The starting design was a helical minibinder of 72 residues, set against an AAA family ATPase from a Chloroflexota bacterium.

Target sequence: MPTIIVTGPVGVGKTTVAAEMGYLLVAKKQPVATVDFDQLTACYPRPTDDDRWGTKLGLMNLAALWKNYQAAGARRLIVARVIESRFELGGFRDAIPGADILLVRLRAVPATLQQRVRHRGQGVGMDWHLNRAVELAAEMDAHPVEDMLVETEGREPTTIAEDILQRAGWLNLREPRLSG

Starting binder: MKRKPTKKEKKFNLRLAKAVAKLLGGKYEKKDIEDFARFIFYKFGDKESIKEKLKDDDPELKDLREALKEVL

All structures and outcomes described here came from computation, and no affinity was measured. The binder's Val20, Ala21, Leu24, Tyr28 and Phe36 gathered around target Phe87. Its Glu29 and Asp32 formed salt bridges with target Arg93, and Asp32 also paired with target Arg86. Its second helix ran past target Ser85 and His143, while a loop carrying Asp58 and Glu60 met target Arg52.

The first variant changed binder Gly26 to His, in a loop where glycine only grazed target Asp94. If this substitution were made, the prediction ran, binding would probably improve. The histidine lay against target Gly90 and Asp94 and hydrogen-bonded to the aspartate, apparently bridging a gap that glycine had left open. This variant became the current lead.

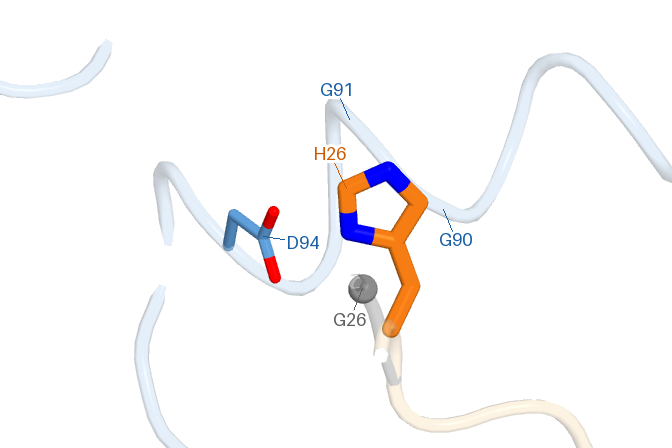
Gly26 to His, with the old residue gray, the new one orange, and target Gly90, Gly91 and Asp94 blue. Only one of the repeated predictions is pictured each time, with dashes for its possible hydrogen bonds; some don't hold up in repeat predictions, and the text doesn't count them.

Changing binder His26 to Thr replaced that ring beside target Gly90 and Asp94. When binding was modelled, the result was a loss relative to the current lead. No reliable placement emerged, perhaps because threonine was too short to reach the aspartate. His26 stayed.

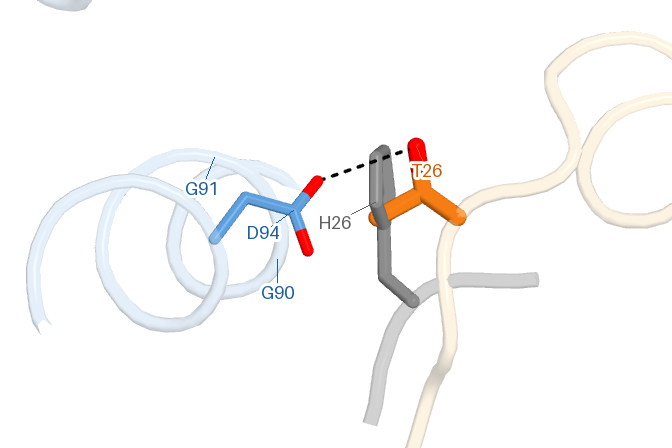
His26 to Thr, beside target Gly90, Gly91 and Asp94.

One variant combined Tyr28 to Lys, Phe36 to Tyr and Leu64 to Tyr. In the current lead all three binder residues touched target Phe87, and Tyr28 also hydrogen-bonded to its backbone. Under these substitutions, predicted affinity fell sharply. The binder's position became uncertain; losing the Tyr28 ring may have disrupted the cluster, but no single substitution could be blamed.

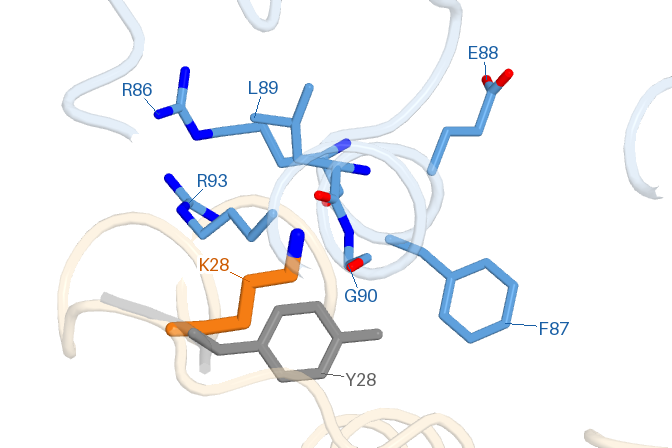
Tyr28 to Lys, near target Phe87, Gly90 and Arg93.

Binder Asp35 hydrogen-bonded to target Ser85, His143 and the Arg86 backbone, binder Asp63 paired with target Lys56, and binder Leu64 touched target Phe87. Asp35 to Met, Asp63 to Gln and Leu64 to Arg together gave this prediction: a worse binder. The complex was poorly defined. Lost polar bonds or a charge beside the phenyl ring could each have contributed.

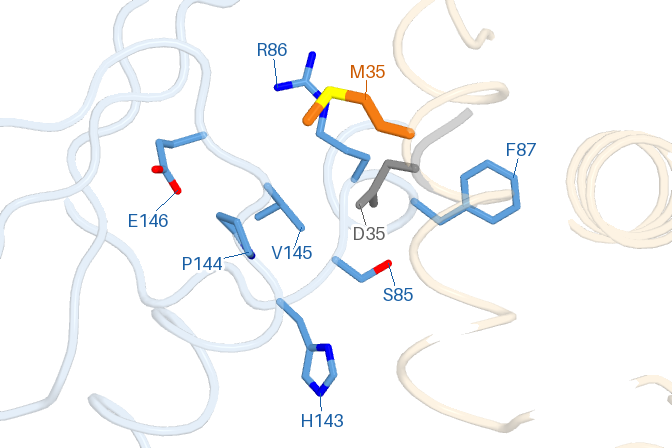
Asp35 to Met, near target Ser85, Arg86 and His143.

Leu24 to Trp and Phe36 to Tyr altered binder residues touching target Phe87, while an accompanying Asp32 to Gln altered the partner of target Arg86 and Arg93. This mutant was expected to bind far less avidly than the current lead. It found no dependable orientation, leaving both crowding and lost charge pairing as possible causes.

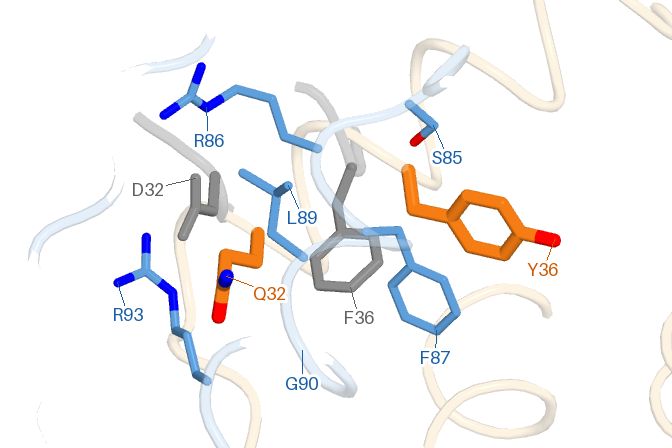
Asp32 to Gln and Phe36 to Tyr, near target Arg86, Phe87 and Arg93.

Binder Asp35 to His revisited the hydrogen bonds to target Ser85, Arg86 and His143. Assessed by computation, the variant bound about as strongly as the current lead. The histidine touched those residues and target Val145, and hydrogen-bonded to target His143 and the Pro144 backbone. One polar network seemingly compensated for another, so negative charge was probably not essential here. Asp35 was retained.

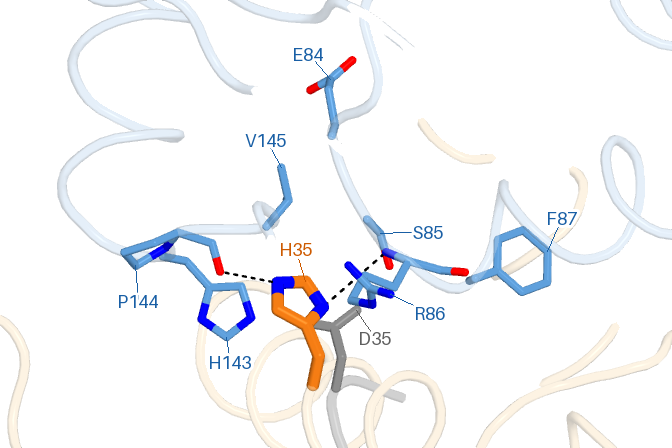
Asp35 to His, among target Ser85, Arg86, His143, Pro144 and Val145.

Binder Asp32 to Asn exchanged the acid paired with target Arg86 and Arg93 for an amide. If this exchange were made, binding was predicted to be severely compromised. The binder could not be placed with confidence. Because asparagine is nearly the same size as aspartate, the result suggested that this position needed the charge.

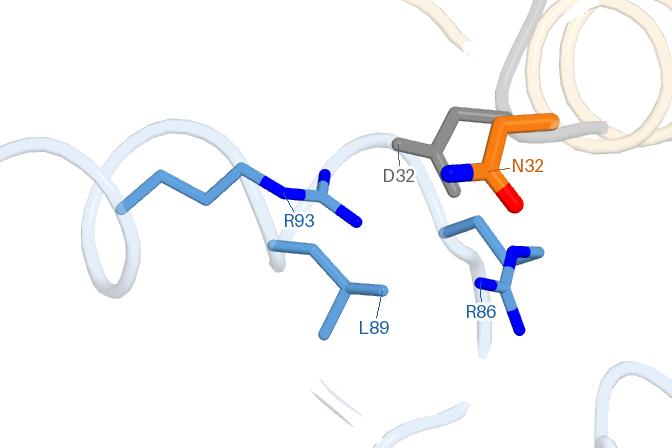
Asp32 to Asn, near target Arg86, Leu89 and Arg93.

Binder Phe36 to Tyr, now made alone, added a hydroxyl to a ring resting on target Phe87. Modelled binding showed a large gain over the current lead. The tyrosine kept that contact; binder Ala21 also met target Phe87 while Leu64 left it, and binder Lys27 engaged target Arg93 through packing and a backbone hydrogen bond. With no partner evident for the hydroxyl, a subtle reseating may have been responsible. Tyr36 was carried forward, and its companions now seemed the likelier cause of the earlier losses in combination.

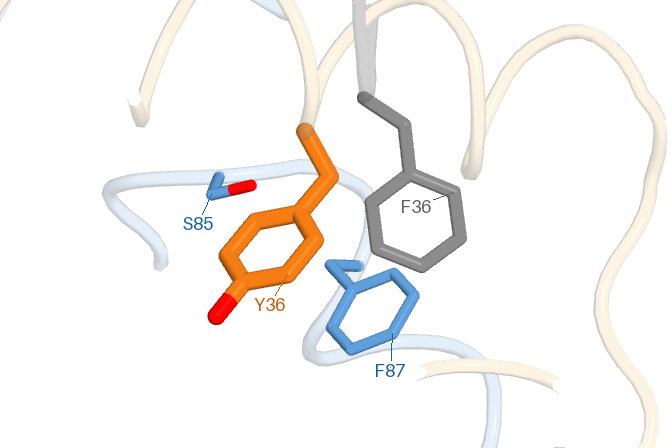
Phe36 to Tyr, beside target Ser85 and Phe87.

Ala17 to Pro, Asp35 to Glu and Arg38 to Val came together. Binder Ala17 and Arg38 only brushed target Phe87 and His143, respectively, whereas Asp35 held its polar network. Under these substitutions, computed affinity dropped steeply, and no clear binding mode remained. Proline and valine may have destabilized their helices, or the longer acid may have fitted poorly.

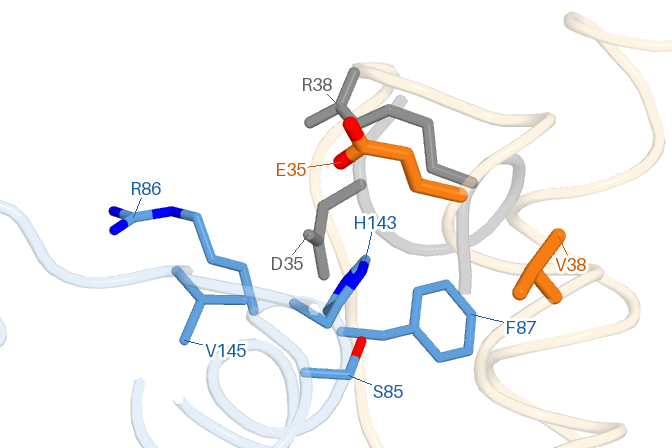
Asp35 to Glu and Arg38 to Val, near target Ser85, Arg86 and His143.

Binder Tyr36 rested on target Phe87, and binder Glu60 lay along the target loop from Asp50 to Arg52, hydrogen-bonding to its backbone. Tyr36 to Phe with Glu60 to Tyr yielded this prediction: a much worse binder. Phe36 kept the ring contact, but Tyr60 met target Val82 and Arg132, and binder Pro59 left target Asp49 and Asp50. Either the missing hydroxyl or the apparent loop displacement could have mattered.

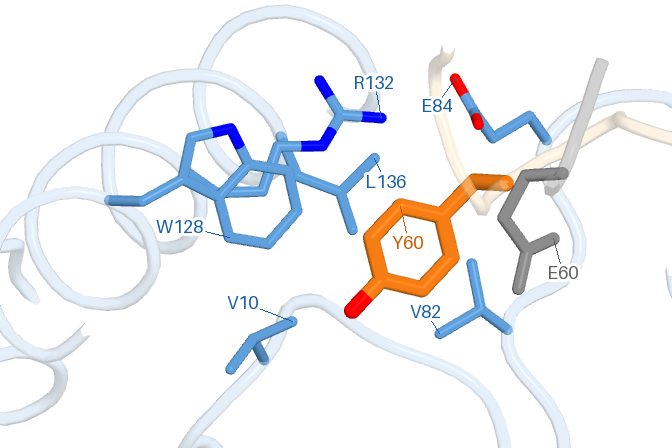
Glu60 to Tyr, near target Val82, Trp128 and Arg132.

Leu24 to Lys and Tyr42 to Leu changed binder residues that, respectively, skimmed target Phe87 and leaned on target Ala142. The mutant was expected to bind more avidly than the current lead. Lys24 packed against target Phe87, plausibly through its hydrocarbon stem, while binder Leu42 and Asp35 pressed against target His143. The contributions could not be separated, and both substitutions were kept.

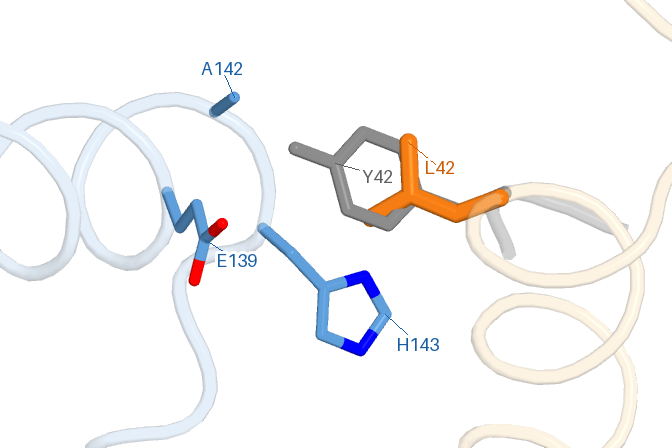
Tyr42 to Leu, near target Glu139, Ala142 and His143.

Binder Glu60 to Tyr was then made alone, replacing a residue that touched target Asp50 and Arg52. In the computed assessment, this variant bound about as strongly as the current lead. The tyrosine lay against target Arg52 and Trp53, perhaps offsetting the lost backbone hydrogen bond. This pointed toward Tyr36 to Phe as the liability in the earlier pair, although the background had since changed. Glu60 stayed.

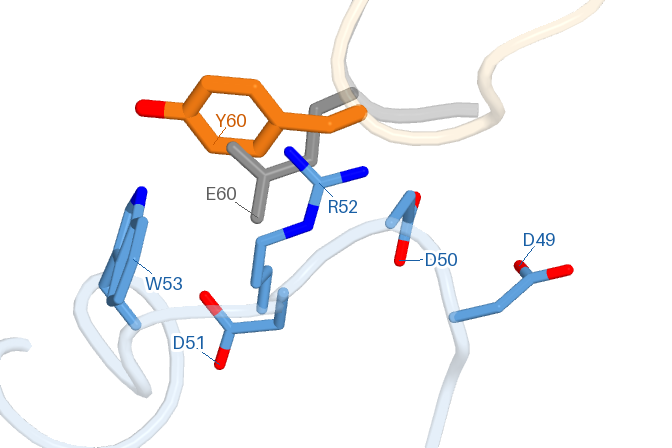
Glu60 to Tyr, beside target Asp50, Arg52 and Trp53.

Binder Ala17 lay at the fringe of target Phe87, and binder Lys43 formed a salt bridge with target Glu139. If Ala17 to Tyr and Lys43 to Arg were made together, binding was predicted to suffer greatly. The docking was unreliable. Since arginine preserved the charge, the bulk of tyrosine or a changed salt-bridge geometry were plausible explanations.

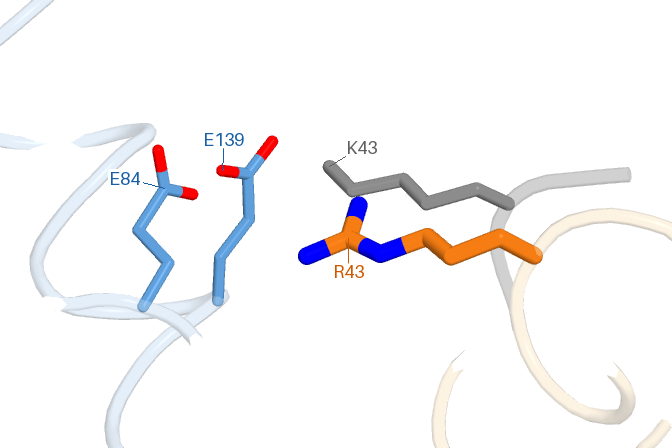
Lys43 to Arg, near target Glu84 and Glu139.

Binder Lys43 to Val changed only the partner of target Glu139. Modelled binding showed a large loss relative to the current lead. Valine made no lasting contact with the target, and binder Asp35 no longer packed against target His143. The salt bridge therefore seemed important, although valine's poor fit to helices may also have contributed.

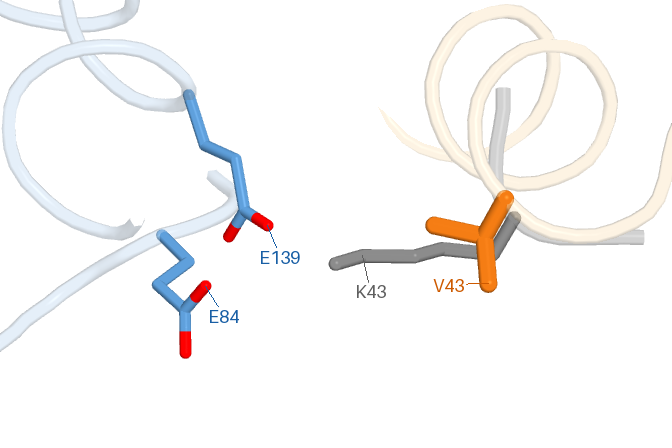
Lys43 to Val, near target Glu84 and Glu139.

His26 to Gly, Asp35 to Ala and Tyr36 to Phe altered the binder's contacts around target Asp94, His143 and Phe87, respectively. Under these substitutions, predicted affinity moved far downward, and no trustworthy arrangement was found. Reversing earlier gains while removing a polar network probably weakened several parts of the interface at once.

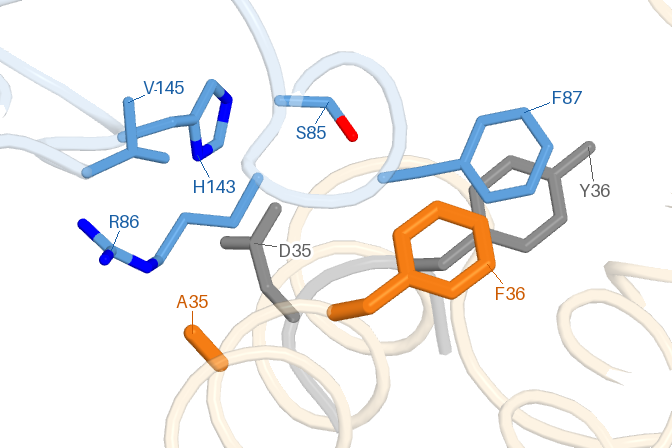
Asp35 to Ala and Tyr36 to Phe, near target Ser85, Phe87 and His143.

Binder Met1, Leu23 and Phe44 had no persistent contact with the target. Met1 to Gly, Leu23 to Ile and Phe44 to Met together gave this prediction: a better binder. The new residues likewise stayed off the interface. Binder Glu60 regained a hydrogen bond to the backbone of target Asp51, but also approached its like charge, so the contacts did not readily explain the gain. All three substitutions were kept.

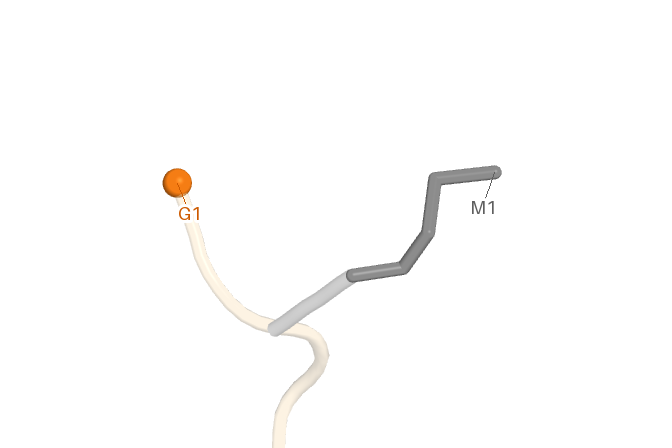
Met1 to Gly, with no target residue near enough to be drawn.

That variant was the best overall. It was predicted to bind far better than the starting design, with a confidently modelled interface, and it carried Gly1, Ile23, Lys24, His26, Tyr36, Leu42 and Met44.

Final binder: GKRKPTKKEKKFNLRLAKAVAKIKGHKYEKKDIEDYARFIFLKMGDKESIKEKLKDDDPELKDLREALKEVL

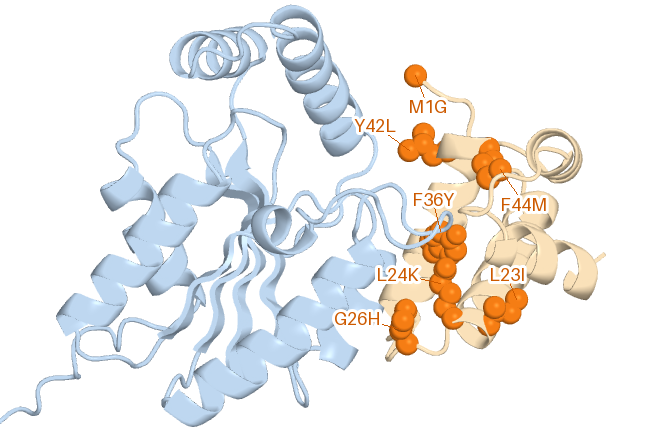
The final complex, with the target pale blue, the binder pale orange, and side chains that differ from the start as orange spheres.

Taken together, the predictions favored a binder that surrounded target Phe87 with aliphatic and aromatic surface from Val20, Ala21, Lys24 and Tyr28, with tyrosine strongly preferred to phenylalanine at position 36. Around this center they favored matched polar partners: an acid at binder position 32 for target Arg86 and Arg93, lysine at 43 for target Glu139, and histidine at 26 for target Asp94. Binder position 35 accepted aspartate or histidine, each able to hydrogen-bond to target His143, with Leu42 packing nearby in the final design. Position 60 accepted glutamate or tyrosine beside target Arg52.

The predictions argued against neutralizing binder Asp32, shortening His26 or Lys43, and removing the hydroxyl of Tyr36. More tentatively, because the evidence came from combined substitutions, they disfavored proline or a bulky ring at binder position 17, loss of the ring at 28, and methionine, glutamate or alanine at 35.